The target is ribosomal RNA large subunit methyltransferase H from Spiroplasma.

Target sequence: MKIKLICFNKVNKEFKEIYQFYIDKLKNHCDLEIIEINEFDHGDMKSNMNKNEQNIDLKLKEIKDFEIFLLDINSKMYSSEMIAETIQEVQNYKGGKICFIIGPSDGFSENFRKTYKNKISFGLITLPYNLVRVVLLEQLYRGFKISKNQKYHK

Starting nanobody, numbered sequentially: ELQLVESGGGLVQAGGSLTVSCAASGRIAGAYLVGWSRQAPGKERELVAGILADGVTAYADTVKGRFTISRDNAKNTLYLQMNSLKPEDTAMYYCAAFVITANDDLKPYWGQGTQVTVSG

This is the structural model for those sequences.
């Protein structure tokens, strides 16, 4: 199982420990790569979206046959069980390659959202960017524990 | 403002056991994660054990099976029972809480630490 995470900027120093903790737990279950893009935020919303999405697309050209999932607050909310099912489906039927994309501060353009049809959400409210990536990593780890019927989730 | 105060550190022989405690000045029951970090000389601080808001526990691989995290919500106290201690467990041990604020921000809190030294 190969998992890539595309996100913007480094996690704040204050959250490095909890972030690294779940990175290390995940590396026991998958080949995890984290790709951090420097966010462009000096223009208006449309310019920022275009530049940041171009930078995502550059990274995506280097990865083939990955199932691409956008984290999008306007999309279907996933339970821990649904995340586990998604991991299992990709592993069993889709080549075992997933790429998650956490958007920049301005979010995803409508055209980008139409291009990448798989979307997940952890709820209807905006999470802080430090929390989003920690929650994603924890939920992926929880998904593996559920799929392997191992004690963690209750 | 949440305050965390560790106690129970000390010198212990390899193979021995020790429990460290963390007294919190306020509620920790709803924190995203409460846990224990450690920092050995010349190393970065690392989270070694945690309890998530739903009560799920998780451990760093280096301590799994030897350390047990628990909490007593009535006393606002977090514990780390450390068994089968090794010299490489020698570190300053910090209590940690990651609390979601009213604005949905995550705010970290750290104690001052308690020293654990494992000899032999």
């Amino acid at each position: 199982m190969k998992i890539k995470l595309i996100c913007f900027n480094k996690v704040n120093k204050e959250f490095k420990e909890i972030y690294q903790f779940y990175i290390d737990k995940l590396k026991n279950h998958c080949d995890l790569e984290i790709i951090e893009i420097n966010e462009f935020d000096h223009g208006d919303m449309k310019s920022n979206m275009n530049k940041n999405e171009q930078n995502i697309d550059l990274k995506l050209k280097e990865i083939k046959d990955f199932e691409i999932f956008l984290l999008d607050i306007n999309s279907k909310m996933y339970s821990s069980e649904m995340i586990a099912e998604t991991i299992q489906e990709v592993q069993n039927y889709k080549g075992g390659k997933i790429c998650f994309i956490i958007g920049p501060s301005d979010g995803f353009s409508e055209n980008f959202r139409k291009t990448y049809k798989n979307k997940i959400s952890f709820g209807l409210i905006t999470l802080p960017y430090n929390l989003v990536r920690v929650v994603l990593l924890e939920q992926l780890y929880r998904g593996f524990k559920i799929s392997k019927n191992q004690k963690y989730h209750k | 403002e949440l305050q965390l105060v560790e106690s129970g550190g000390g010198l212990v022989q390899a193979g021995g056991s020790l429990t460290v405690s963390c007294a919190a000045s306020g509620r920790i029951a709803g924190a995203y994660l409460v846990g224990w970090s450690r920092q050995a000389p010349g190393k970065e601080r690392e989270l070694v054990a945690g309890i998530l808001a739903d009560g799920v526990t998780a451990y760093a691989d280096t301590v799994k099976g030897r350390f047990t995290i628990s909490r007593d919500n009535a006393k606002n106290t977090l514990y780390l029972q450390m068994n089968s201690l090794k010299p490489e467990d020698t570190a300053m041990y910090y209590c940690a809480a990651f609390v979601i604020t009213a604005n949905d921000d995550l705010k970290p809190y750290w104690g001052q630490g308690t020293q654990v030294t494992v000899s032999g």

All structures and outcomes here are computed predictions, so real binding may differ.

Problem. In the binder's CDR2, Val56 rests against target Tyr152, Thr57 grazes it, and the Tyr59 backbone hydrogen-bonds to target Lys25. True or false: V56M/T57I/Y59V weakens predicted binding.

Solution. True, and the starting design remains the incumbent. The variant cannot be placed reliably on the target, leaving the cause open.

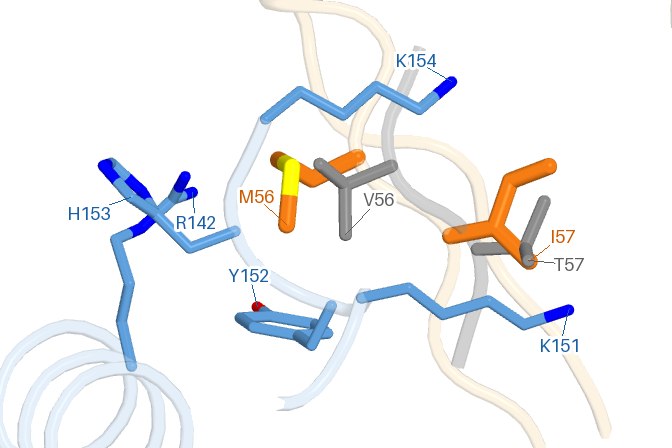
V56M and T57I near target Tyr152, with old side chains gray, new ones orange and target residues blue. In every panel, a dashed line is a polar contact in that particular model; the text counts only contacts that most of the models share.

Problem. Leu33 in CDR1 contacts target Ile18, while Asp104 in CDR3 skims target Thr126 and Pro128. If the incumbent acquires L33Y/D104W, which way would binding move?

Solution. Downward, the prediction says, with no dependable binding position. Added bulk at either site may be responsible.

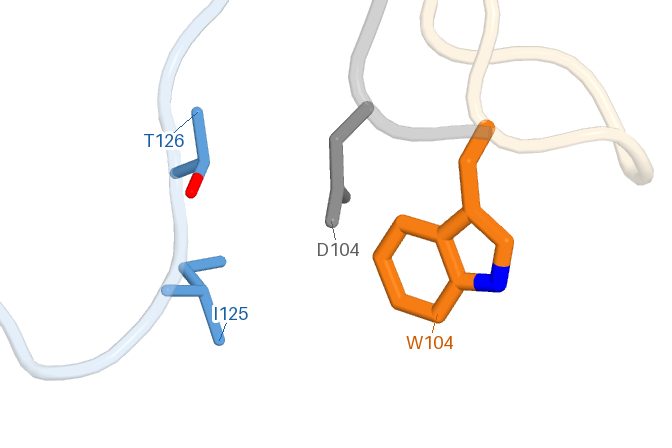
D104W, overlaid on the earlier pose, near target Ile125 and Thr126.

Problem. Phe98 in CDR3 lies against Phe15 and Ile18 on a target helix. Could you tell whether F98M loses or gains predicted affinity?

Solution. It gains predicted affinity and becomes the incumbent. Met98 keeps the same partners, so the contacts alone give no explanation; perhaps its flexible chain fits them more comfortably.

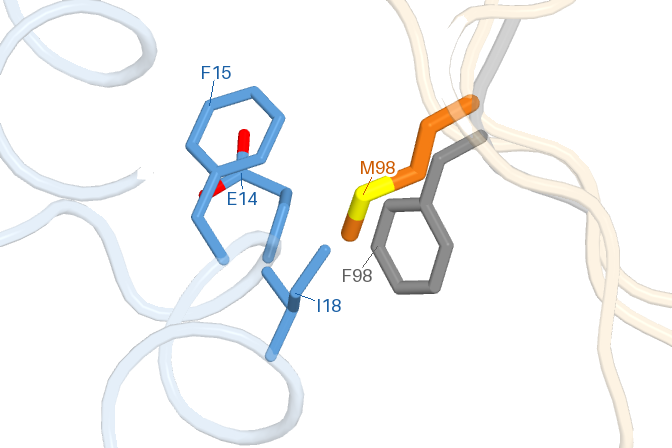
F98M beside target Phe15 and Ile18.

Problem. Tyr32 in CDR1 covers target Ile18, Leu131 and Val135. Binder Tyr59 bonds through its backbone to target Lys25, and binder Met98 meets target Phe15 and Ile18. What is the expected outcome of Y32R/Y59A/M98G?

Solution. Probably greatly diminished binding, and no reliable complex emerges. Arginine brings charge to a hydrophobic patch and glycine removes a packing side chain, both plausible costs.

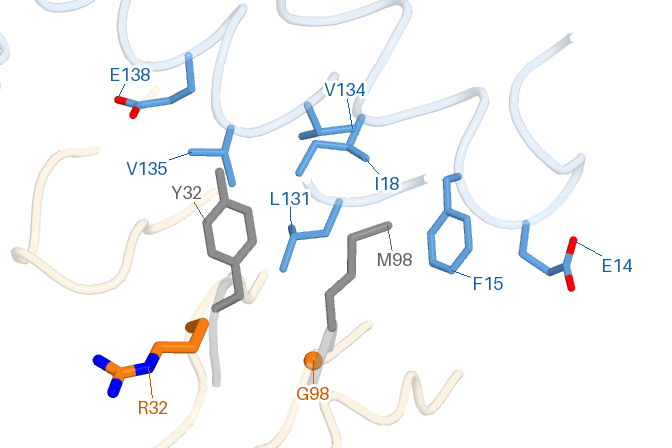
Y32R and M98G, overlaid on the earlier pose, near target Phe15, Ile18 and Leu131.

Problem. Asp54 in CDR2 forms a salt bridge with target Arg142, and Leu106 in CDR3 nestles among target Phe15, Pro128 and Leu131. With D54Q/L106W swapped in, does the binder hold on differently?

Solution. Yes, its predicted hold is far weaker and its placement uncertain. Glutamine forfeits the charge pairing, and tryptophan may crowd its neighbors.

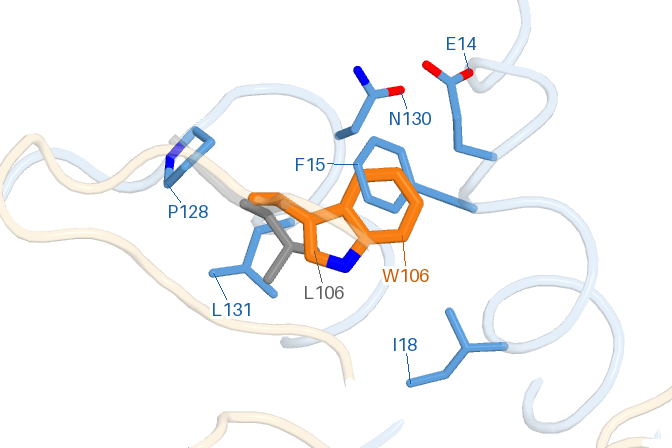
L106W, overlaid on the earlier pose, near target Phe15, Pro128 and Leu131.

Problem. Binder Tyr32 covers target Ile18, Leu131 and Val135, while binder Thr57 grazes target Tyr152. True or false: Y32V/T57V weakens predicted binding.

Solution. True, by a wide margin. The modelled complex is unreliable, but valine may be too short to span the patch that tyrosine covers. T57V could also contribute.

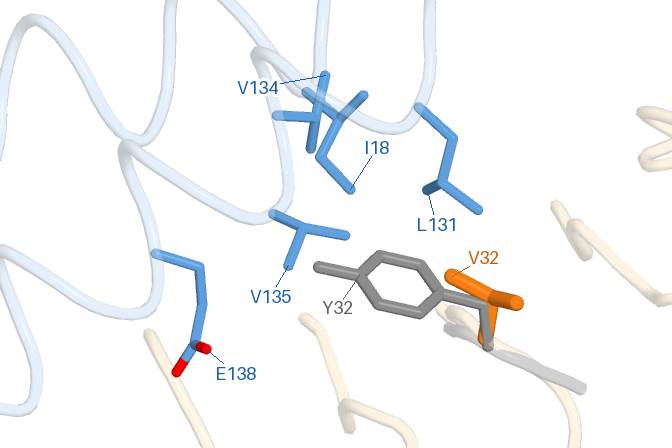
Y32V, overlaid on the earlier pose, near target Ile18, Leu131 and Val135.

Problem. Binder Thr57 and Asp104 only brush target Tyr152 and Pro128, respectively. Suppose the incumbent acquires T57V/D104E: where would binding go?

Solution. Sharply downward, by prediction. Val57 has no lasting contact, Glu104 reaches target Thr126, and binder Ile100 loses target Leu131. CDR3 may shift, though these changes hardly explain so large a drop.

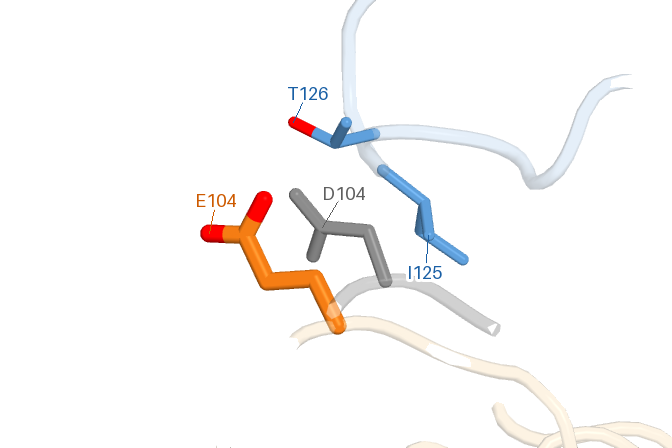
D104E near target Ile125 and Thr126.

Problem. Starting from those same light contacts of binder Thr57 and Asp104, would you say T57A/D104N loses or gains affinity?

Solution. Neither, as modelled, so the incumbent stays. Ala57 still brushes target Tyr152, and Asn104 hydrogen-bonds to the backbone of target Thr126. Such a peripheral bond may merely replace one with water.

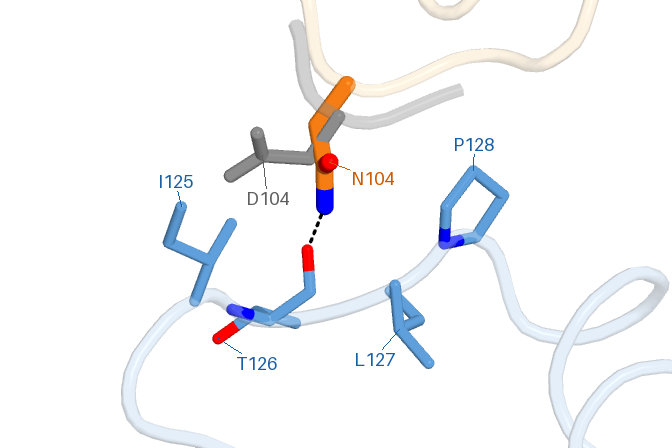
D104N near target Thr126 and Pro128.

Problem. In CDR3, Asp105 skims target Pro128, and Pro108 sits against target Glu14 and Phe15. What binding outcome is expected from D105S/P108N?

Solution. Much poorer predicted binding, without a trustworthy placement. Proline both packs and restrains the backbone, so losing it may loosen the loop, although D105S could share the blame.

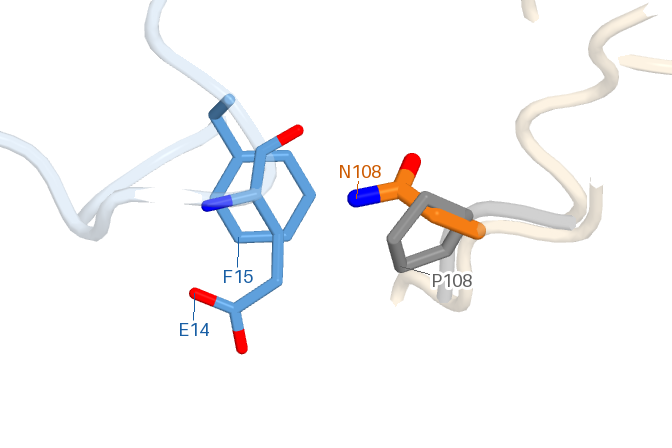
P108N, overlaid on the earlier pose, near target Glu14 and Phe15.

Problem. Binder Tyr32 meets target Ile18, Leu131 and Val135, and binder Pro108 meets target Glu14 and Phe15. Does swapping in Y32W/P108L change the binder's hold?

Solution. Yes, it is predicted to lose hold. Trp32 trades target Ile18 for Val134, and Leu108 misses target Phe15. Binder Ala60 and Trp110 pick up target Phe21 and Glu17, respectively, but binder Ser37 loses its hydrogen bond to that glutamate. The larger side chains may nudge the whole interface.

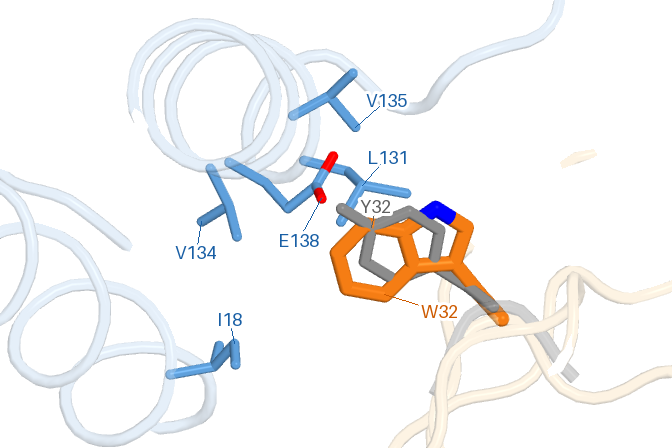
Y32W among target Ile18, Leu131, Val134 and Val135.

Problem. Ala58 in CDR2 touches target Phe21, and binder Asp104 skims target Pro128. True or false: A58D/D104N weakens predicted binding.

Solution. False, predicted binding strengthens, and both substitutions join Met98 in the incumbent. Asp58 contacts target Phe21, Tyr141 and Tyr152, with a salt bridge to target Lys25 and a hydrogen bond to Tyr141. Asn104 only grazes target Thr126 and Pro128, so Asp58 seems the likelier contributor, though it is not tested alone.

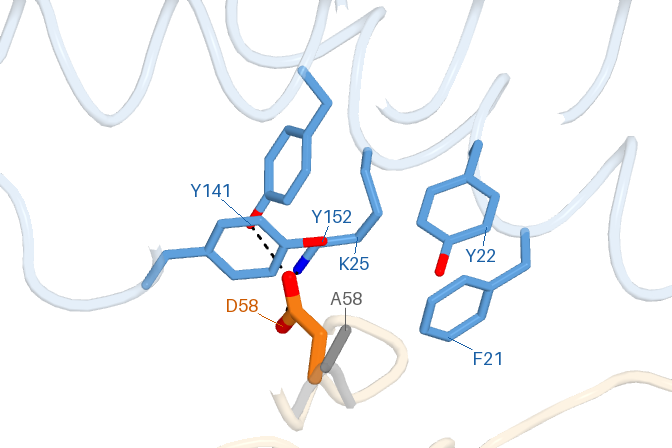
A58D among target Phe21, Lys25, Tyr141 and Tyr152.

Problem. Binder Asp58 holds that network, while binder Thr57 grazes target Tyr152 and binder Met98 contacts target Ile18. If the incumbent takes on T57F/D58R/M98W, which way would binding move?

Solution. Downward, in the prediction. Arg58 pairs with target Glu138 instead of Lys25 but approaches target Arg142, which may repel it. Trp98 touches target Glu17 and Ile18, while Phe57 finds no stable partner. Binder Leu47 and Val56 also lose target Glu17 and Tyr152, respectively.

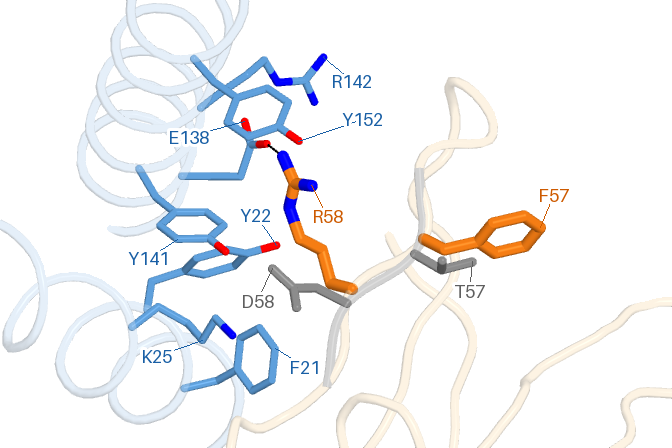
D58R and T57F near target Glu138, Arg142 and Tyr152.

Problem. Binder Asp58 bonds to target Lys25 and Tyr141, and binder Asn104 brushes target Thr126 and Pro128. Can you tell whether D58L/N104Y loses or gains affinity?

Solution. It loses a great deal of predicted affinity, and its placement is unresolved. Leucine cannot make aspartate's polar bonds, a plausible cause, though bulky Tyr104 may also hurt.

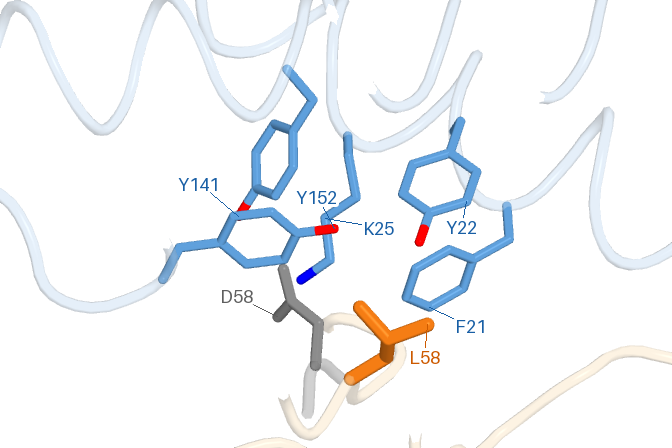
D58L near target Phe21, Lys25 and Tyr141.

Problem. Binder Leu33 and Met98 both lean on target Ile18. What is the expected outcome of L33F/M98Y?

Solution. Probably improved binding, and this variant becomes the incumbent. Both residues keep target Ile18; Phe33 adds target Phe21 and Tyr22, and Tyr98 adds target Phe15. Binder Asp58 exchanges its bonds to target Lys25 and Tyr141 for one to Tyr22, nearing the like-charged target Glu138. Broader aromatic packing may outweigh any cost of that shift.

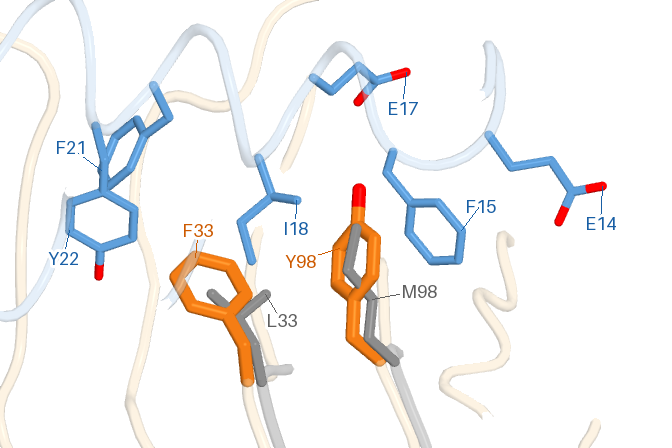
L33F and M98Y along target Phe15, Ile18, Phe21 and Tyr22.

Problem. Ala29 in CDR1 has no lasting target contact. Binder Phe33 meets target Ile18, Phe21 and Tyr22, and binder Leu106 meets target Phe15 and Leu131. With A29D/F33L/L106V, does the binder hold on differently?

Solution. Yes, it is predicted to hold better and becomes the incumbent. Asp29 finds no steady partner, Leu33 keeps target Ile18 and Tyr22, and Val106 adds target Pro128. Binder Asp58 regains its bonds to target Lys25 and Tyr141, leaving Tyr22 and Glu138. The smaller side chains may let the binder settle more favorably.

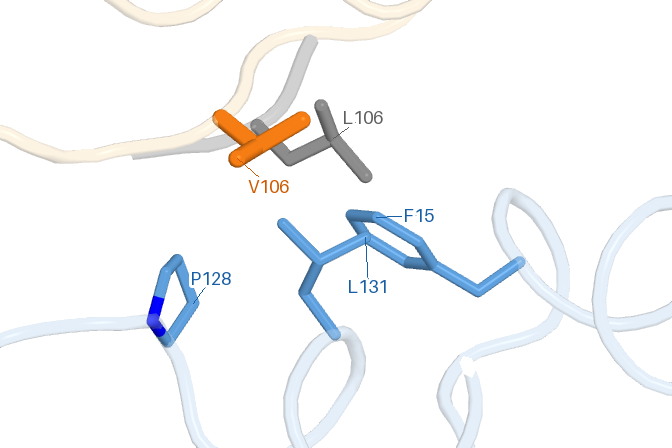
L106V among target Phe15, Pro128 and Leu131.

Problem. Binder Tyr32 covers target Ile18, Leu131 and Val135, binder Asp54 pairs with target Arg142, and binder Pro108 touches target Glu14 and Phe15. True or false: Y32T/D54Y/P108R weakens predicted binding.

Solution. True, severely, and no credible complex emerges. Losing hydrophobic cover, a salt bridge and a loop restraint could each contribute.

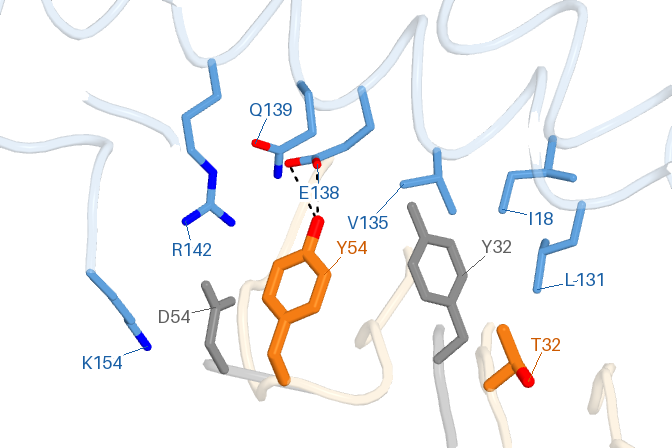
Y32T and D54Y near target Leu131, Val135 and Arg142.

Problem. Leu52 in CDR2 lies against target Glu138, and binder Tyr98 against target Phe15 and Ile18. Were the incumbent to acquire L52W/Y98K, where would binding go?

Solution. Steeply downward, as computed, with no settled placement. Tryptophan may be too large here, and lysine's charge probably suits the hydrophobic patch poorly.

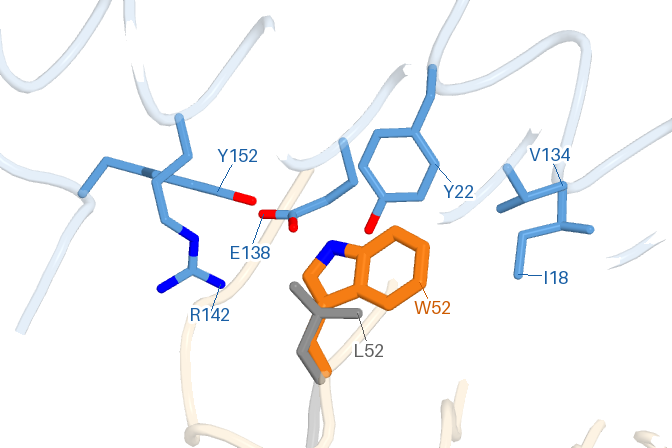
L52W, overlaid on the earlier pose, near target Tyr22, Glu138 and Arg142.

The best design of the series carries A29D/A58D/F98Y/D104N/L106V. Its interface is confidently modelled, and it is predicted to bind far better than the start.

Final sequence: ELQLVESGGGLVQAGGSLTVSCAASGRIDGAYLVGWSRQAPGKERELVAGILADGVTDYADTVKGRFTISRDNAKNTLYLQMNSLKPEDTAMYYCAAYVITANNDVKPYWGQGTQVTVSG

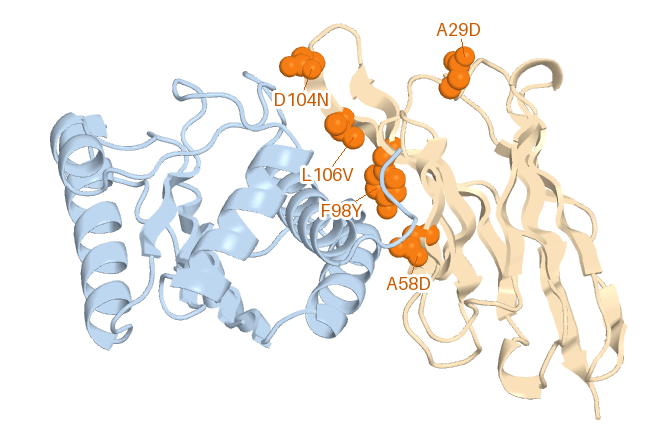
The final complex, with the target pale blue, the binder pale orange and side chains that differ from the start as orange spheres.

The predictions favor hydrophobic cover over target Phe15, Ile18, Leu131 and Val135. The binder supplies it with Tyr32, leucine or phenylalanine at 33, methionine or tyrosine at 98, a compact aliphatic residue at 106, and Pro108.

Around that patch, they favor complementary polar groups: binder Asp58 for target Lys25 and Tyr141, and binder Asp54 for target Arg142. Framework Glu44, Arg45 and Asp61 pair with target Lys16, Glu17 and Lys25, respectively, though no variant tests them.

They disfavor small or positively charged residues at binder positions 32 and 98, arginine or leucine at 58, replacing Asp54 or Pro108, and tryptophan wherever it is tried. Because these substitutions come in combinations, each warning is an inference.